Researcher: How does a nanobody grip a surface where oily methionines and leucines lie among charged side chains? The target is the nucleoid-associated protein DCR71_04305 from Chloroflexota.

Target sequence: MDLNMMKQAMQLKSNLEKAQKELEKMKVEAESGNGAVKVTANGKQKILSIKIAPEAVETGKAADLEKLVFKAVTGALDKSKELADEKLKKLTGGMKIPGLTD

Starting nanobody: EVQLVESGGGVVQPGRSLRLSCAASGFTISNAIMHWVRQAPGKGLEWIGNIKPDGTTDYNPSLKSLVTISRDDSTNTLYLQMNSLRAEDTAIYYCARLTLYYRRGILVGIDFYWGKGTLVTVSS

Predicted complex (target, then binder):
């Protein structure tokens, strides 16, 4: 029994909405400076936390710490993008619906 | 606000023809891909076909010889012509506009605009 196009589109819409909610709850982490900075983000590219080891904080070396934070944040956001892209791509990758996916 | 209102349904005898209308407001139908779908009692939705902005159409292969989709841009109205109607064509018929949202080539959202439908009953 073939699903009609509209039912497939409604199911896909529902599944996309569920996947977006799941991504909100999923977490990724990146670090820099051998663990001196750890950044956690969710699957929707939202930074959830930045944790800096106390021994990484040195007076007069703010620029060094800024580089480590930038690297960990960028890494966490990259992992978040990859997670979301993979999850959403798997969800839509097998469906061809005439007039909908053009 | 986008609205779609279907009309032209009713009781018809098998073998007859019927034309359904869909009056659109809140957008210009020649700028969208417009669809007809139907739902028979106790069944899922079945796609009938579409008409694109350039006027080309695509049809469900199982219905292609029985239906024609057209539009009148001056009245912003979509049409479905149905011929040689059969009892299995009894259904609620809907017109629809679907919008797809992509981000970096990945589908991330779908919006639907569709009406309440118009009932076609094919009965002797």
């Amino acid at each position: 029994m073939d699903l009609n196009m509209m039912k497939q589109a409604m199911q896909l819409k529902s599944n996309l909405e569920k996947a977006q909610k799941e991504l909100e709850k999923m977490k990724v982490e990146a670090e820099s400076g051998n663990g001196a900075v750890k950044v956690t983000a969710n699957g929707k590219q939202k930074i959830l936390s930045i944790k800096i080891a106390p021994e990484a904080v040195e007076t007069g070396k703010a620029a060094d710490l800024e580089k480590l934070v930038f690297k960990a944040v960028t890494g966490a956001l990259d992992k978040s993008k990859e997670l979301a892209d993979e999850k959403l791509k798997k969800l839509t990758g097998g469906m061809k619906i005439p007039g909908l996916t053009d | 606000e986008v609205q779609l209102v279907e009309s032209g349904g009713g009781v018809v005898q098998p073998g007859r023809s019927l034309r359904l209308s869909c009056a659109a407001s809140g957008f210009t139908i020649s700028n969208a891909i417009m669809h007809w779908v139907r739902q028979a009692p106790g069944k899922g939705l079945e796609w009938i076909g579409n008409i694109k902005p350039d006027g080309t159409t695509d049809y469900n292969p199982s219905l292609k010889s029985l239906v024609t989709i057209s539009r009148d841009d001056s009245t912003n109205t979509l049409y479905l012509q149905m011929n040689s109607l059969r009892a299995e064509d009894t259904a609620i018929y809907y017109c629809a506009r679907l919008t797809l949202y992509y981000r970096r080539g990945i589908l991330v959202g779908i919006d639907f605009y569709w009406g309440k439908g118009t009932l076609v009953t094919v009965s002797s």

Modeller: Its framework meets target M5 and M6, while CDR3 spans the helices and the C-terminal loop. Numbering is sequential along each chain, not by antibody convention. All structures and binding effects here are computed and would need confirming by experiment.

Researcher: The starting nanobody is our reference until a mutant outperforms it. In CDR3, what about L to I at position 98 and I to W at 110?

Modeller: L98 touches target L100; I110 lies against target L12, K13 and L16, with a backbone hydrogen bond to K13. The mutant underperforms in silico. No reliable pose emerges; tryptophan may be too bulky there.

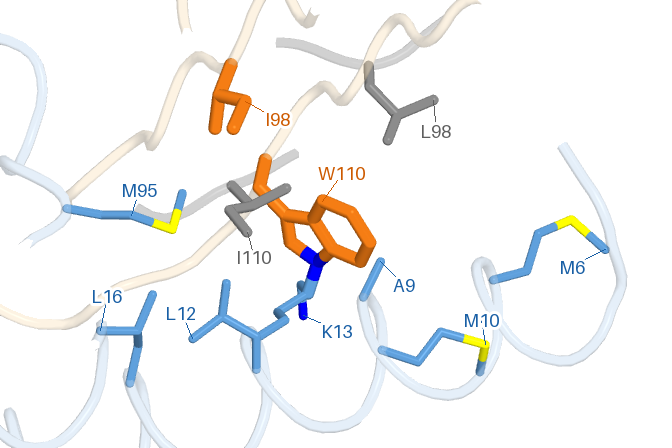
Changes I110W and L98I near target A9, K13 and L16, with old side chains gray, new ones orange and target residues blue. Each close-up shows one of several predicted models, with close polar atoms joined by dashes; the discussion ignores those that don't recur across predictions.

Researcher: And A to I at 96, with F to L at 112?

Modeller: A96 grazes target M6, while F112 covers target M6, A9, M10 and K13. This is a predicted loss, with no dependable pose. Leucine may cover that helix less fully.

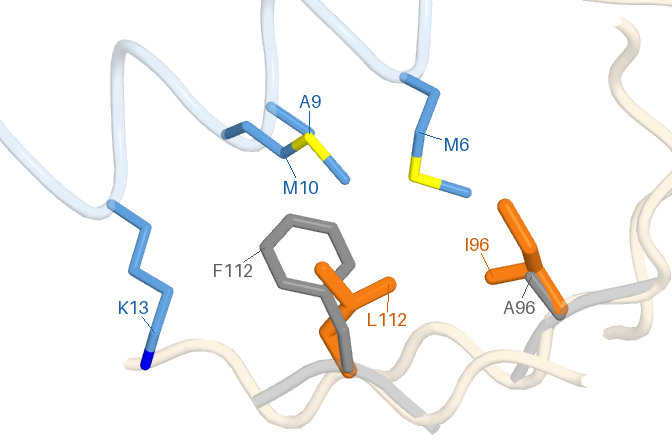
F112L and A96I overlaid on the earlier pose, by target M6 and M10.

Researcher: L to I at 100, with F to M at 112?

Modeller: Binder L100 rests on target L100 and T101, and F112 on that same helix. The pair underperforms in silico. Its placement is uncertain, but losing the aromatic ring is again a plausible cause.

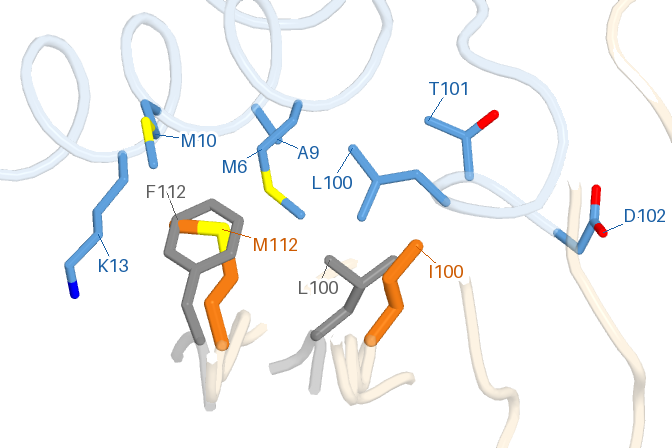
F112M and L100I on the earlier pose, near target M10 and L100.

Researcher: What of L to G at 100 and V to I at 108?

Modeller: Binder L100 contacts the target's terminal loop; V108 only brushes target L16, Q20 and L88. A predicted gain makes this the reference. G100 scarcely touches the loop, but I108 meets target L88 and forms a backbone hydrogen bond with Q20. Binder Y102 and I110 also engage target L100, perhaps because glycine makes room, though neither change is isolated.

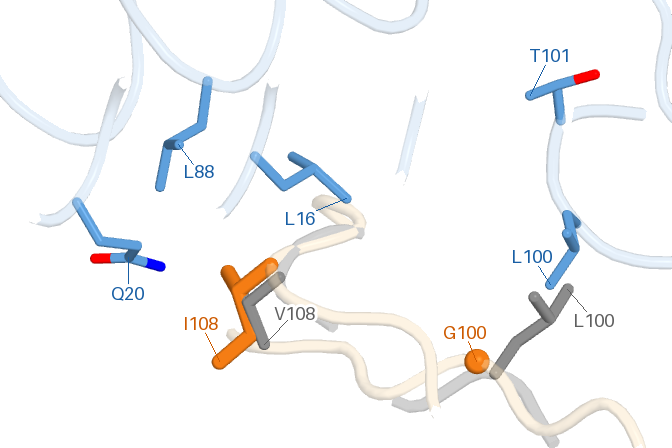
V108I and L100G beside target Q20, L88 and L100.

Researcher: G to I at 109, with I to P at 110?

Modeller: G109 skims target L16; I110 now links that helix to target L100. The predicted loss is large, without a credible pose. Replacing flexible glycine and adding proline, which lacks an amide hydrogen, may distort CDR3.

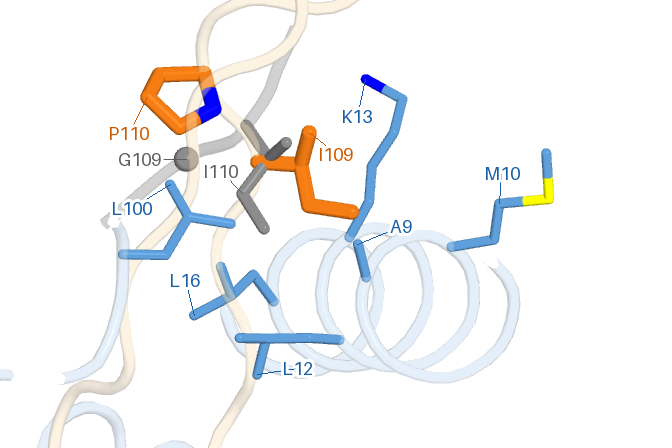
I110P and G109I on the earlier pose, against target K13 and L16.

Researcher: Y to N at 102 and L to S at 107?

Modeller: Y102 hydrogen-bonds to the backbone of target G99 and L100; L107 nestles among target L12, L16 and T92. The mutant underperforms badly in silico. It has no clear placement; smaller polar residues probably leave gaps.

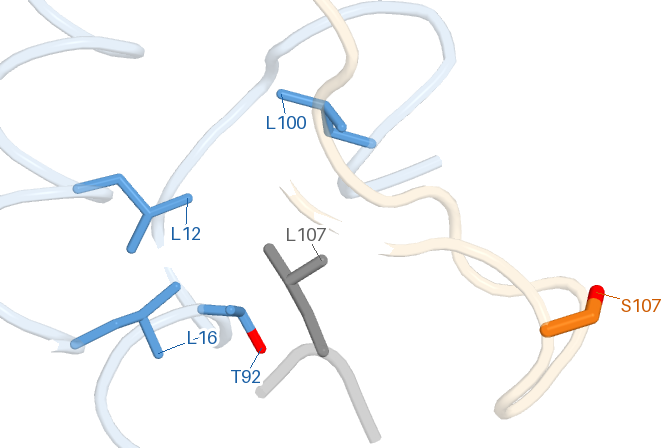
L107S on the earlier pose, among target L12, L16 and T92.

Researcher: How about Y to I at 102, with I to W at 110?

Modeller: Both original residues engage target L100, and I110 also holds the helix. A large predicted loss follows, with the geometry unresolved. Either the missing hydroxyl or the added bulk could be responsible.

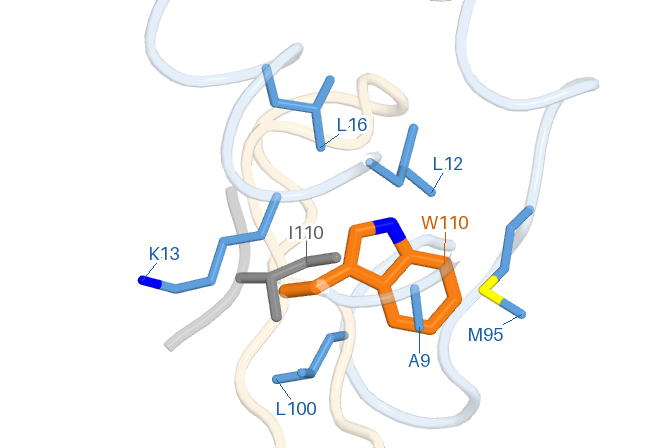
I110W near target L12, K13, L16 and L100.

Researcher: T to S at 99, with L to Y at 107?

Modeller: T99 grazes target L100, and L107 sits by target L12, L16 and T92. In silico, this underperforms heavily. No trustworthy pose results; tyrosine might overfill leucine's space.

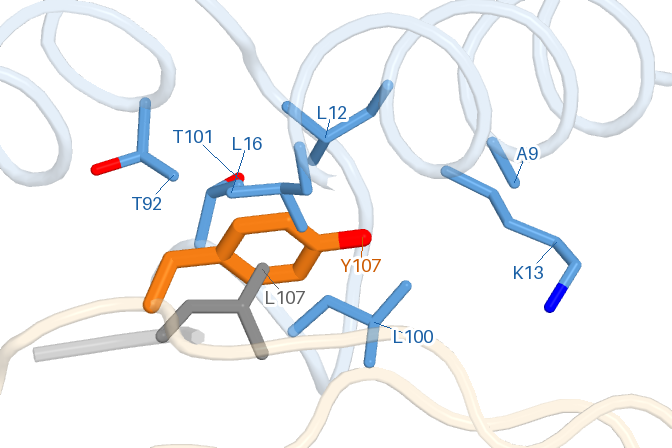
L107Y on the earlier pose, beside target L12, L16 and T92.

Researcher: I to Q at 110 and F to V at 112?

Modeller: Together, I110 and F112 line the target helix from M6 to L16. The result is a large predicted loss. The arrangement is uncertain, but both changes plausibly reduce hydrophobic cover.

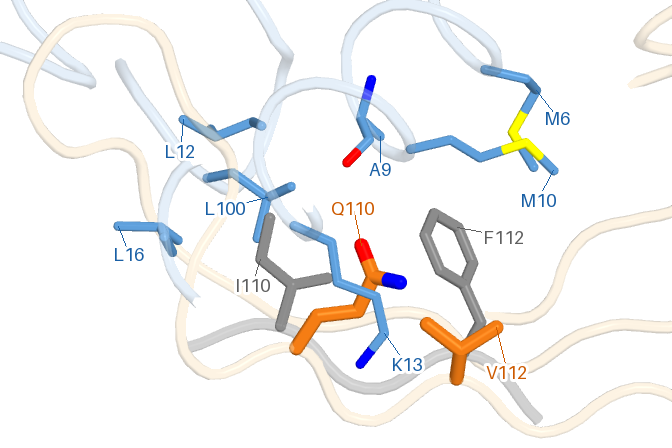
I110Q and F112V on the earlier pose, along target M6, K13 and L16.

Researcher: In CDR1, what does I to N at 33 do?

Modeller: I33 has no consistent target contact. The mutant outperforms the reference in silico and replaces it. N33 only brushes target G99, while binder K52 gains a salt bridge to target D102 and binder D111 loses its bridge to target K13. These contacts do not clearly explain the gain.

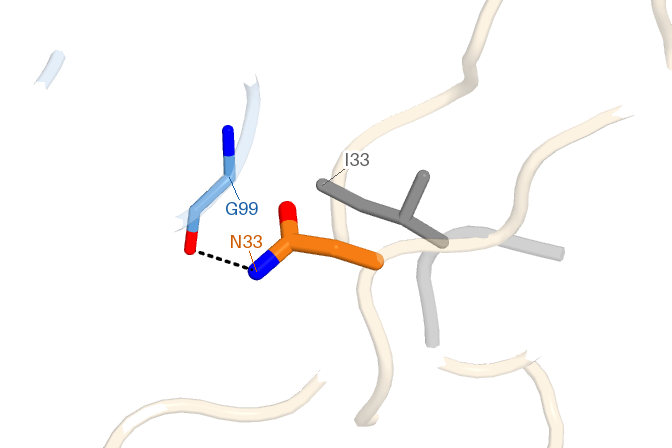
I33N beside target G99.

Researcher: Back in CDR3, I to Q at 106 and I to F at 108?

Modeller: I106 lies on target D85, L88 and K89; I108 meets target Q20 and L88. This brings a large predicted loss and no convincing pose. Polarity or bulk may spoil the fit around target L88.

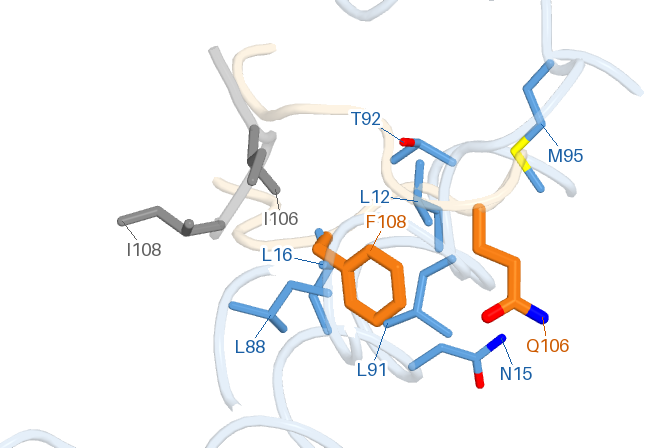
I106Q and I108F on the earlier pose, near target L16 and L88.

Researcher: L to Y at 98, with I to L at 108?

Modeller: L98 now touches target A9 and L100, and I108 still meets target Q20 and L88. The pair underperforms sharply in silico. Without a reliable structure, the cause stays open.

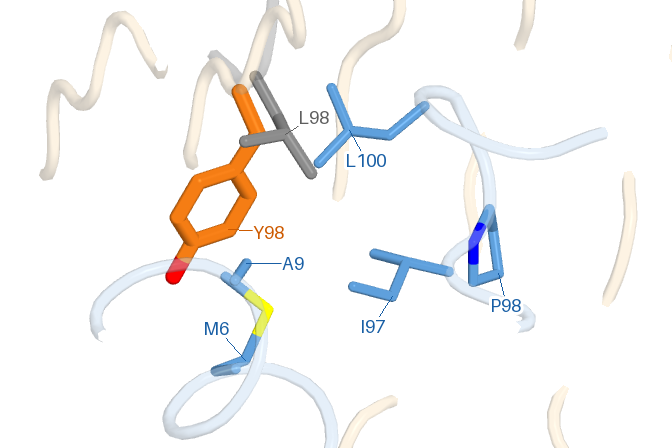
L98Y on the earlier pose, by target A9 and L100.

Researcher: And L to W at 98 alone?

Modeller: That replaces the same leucine against target A9 and L100. The prediction is essentially unchanged, so the reference stays. W98 contacts target M6 and L100 and hydrogen-bonds to the backbone of target P98, while binder D111 regains its salt bridge. Bulk itself seems tolerable here.

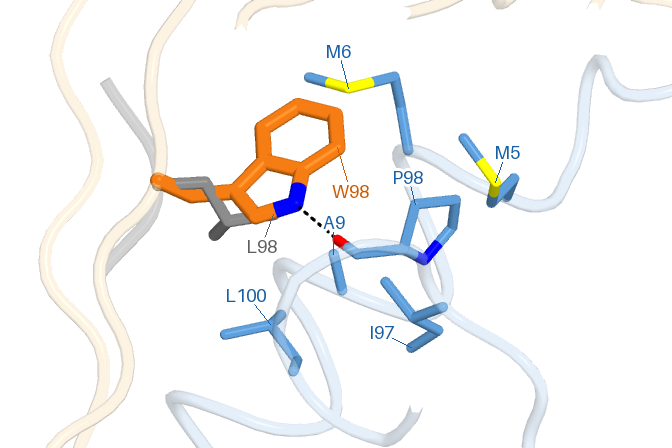
L98W among target M6, P98 and L100.

Researcher: L to V at 98 and I to E at 110?

Modeller: L98 touches target A9 and L100; I110 covers target L12, K13, L16 and L100. The predicted loss is large, and no firm pose remains. Burying a carboxylate among leucines is probably costly, even near a lysine.

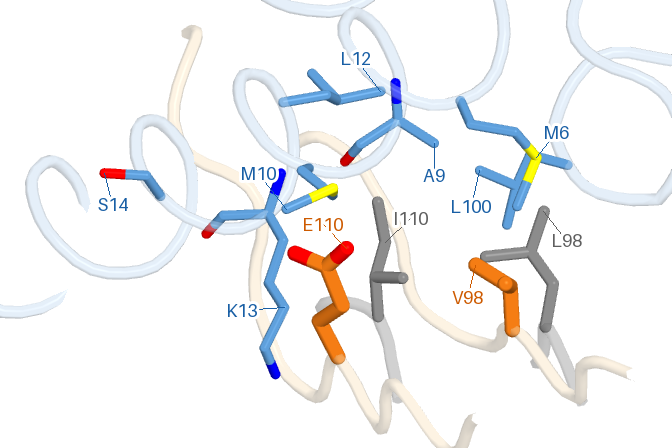
L98V and I110E on the earlier pose, near target L12, K13 and L100.

Researcher: What about K to R at 52, in CDR2, with L to I at 98?

Modeller: K52 pairs with target D102, and L98 with target A9 and L100. This gives a predicted gain and becomes the reference. R52 keeps the salt bridge, and I98 keeps target L100. Framework L45 and W47 add target M10 and M6 respectively, and binder D111 again pairs with target K13. The whole nanobody may sit better, but neither change can take sole credit.

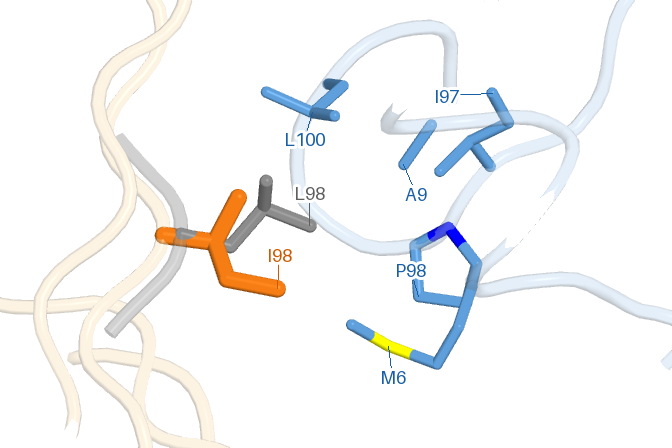
L98I beside target M6, A9 and L100.

Researcher: R to T at 104, with I to W at 106?

Modeller: R104 leans on target K81 and forms a salt bridge with D85; I106 covers target D85, L88 and K89. The mutant underperforms greatly in silico. T104 has no lasting contact, and W106 retains only target K89. Binder R103 takes over the bridge, apparently without making up for the lost packing.

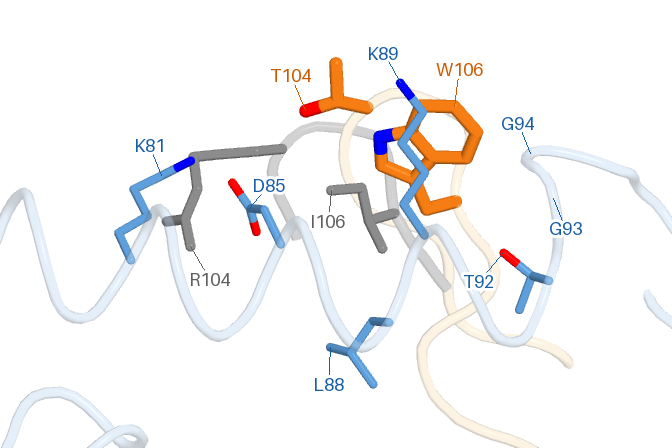
I106W and R104T along target K81, D85, L88 and K89.

Researcher: N to T at 33 and R to T at 103?

Modeller: N33 lightly touches target P98 and G99, as R103 does target Q45. It is a predicted loss. T33 skims target T101 and D102, and T103 makes no regular contact. Binder R52 loses its bridge to target D102, which may outweigh the relief of separating that acid from binder D58.

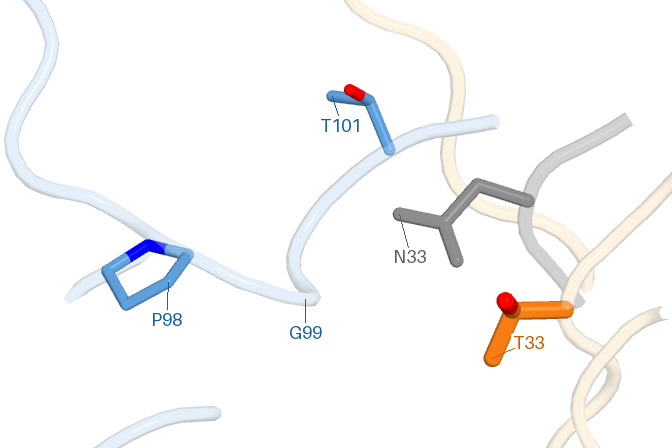
N33T near target P98, G99 and T101.

Researcher: Y to I at 102 by itself?

Modeller: Y102 hydrogen-bonds to the backbone of target L100. This single change causes a large predicted loss. No dependable pose is found, suggesting that the hydroxyl, the ring or both help anchor the target's loop.

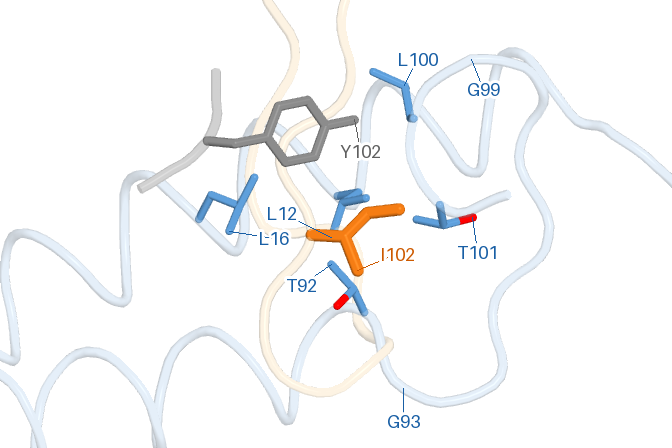
Y102I on the earlier pose, by target G99, L100 and T101.

Researcher: Which design comes out best overall?

Modeller: This one: EVQLVESGGGVVQPGRSLRLSCAASGFTISNANMHWVRQAPGKGLEWIGNIRPDGTTDYNPSLKSLVTISRDDSTNTLYLQMNSLRAEDTAIYYCARITGYYRRGILIGIDFYWGKGTLVTVSS

It carries I to N at 33, K to R at 52, L to I at 98, L to G at 100 and V to I at 108. It far outperforms the start in silico, with moderate confidence in its predicted interface.

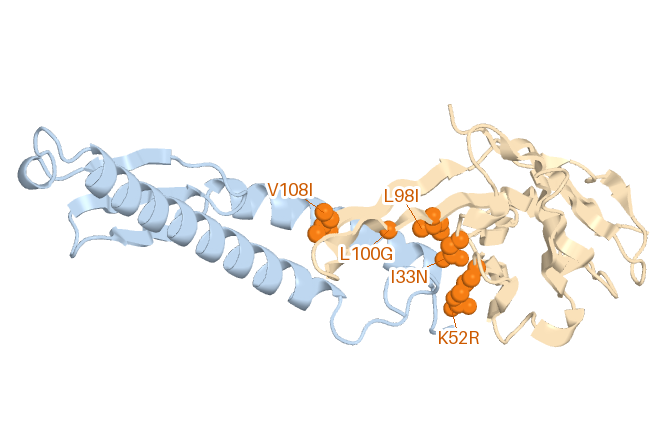
The final complex, with the target pale blue, the binder pale orange and side chains that differ from the start as orange spheres.

Researcher: So what does this target want from a binder?

Modeller: The predictions favor aliphatic side chains at binder 106, 107, 108 and 110 against the target's helical leucines, with F112 and framework V37, L45 and W47 covering its methionines. Around that core, they favor binder Y102 bonding to the target loop's backbone, and binder R52, R104 and D111 pairing with target D102, D85 and K13 respectively. Binder 98 accepts several hydrophobic shapes, while glycine suits 100 and asparagine 33.

They disfavor replacing Y102 with isoleucine, removing the ring at 112, and putting polar or large aromatic residues at 106, 107 or 110, or proline at 110. Only the first of those warnings rests on an isolated change; the others are inferred from paired changes.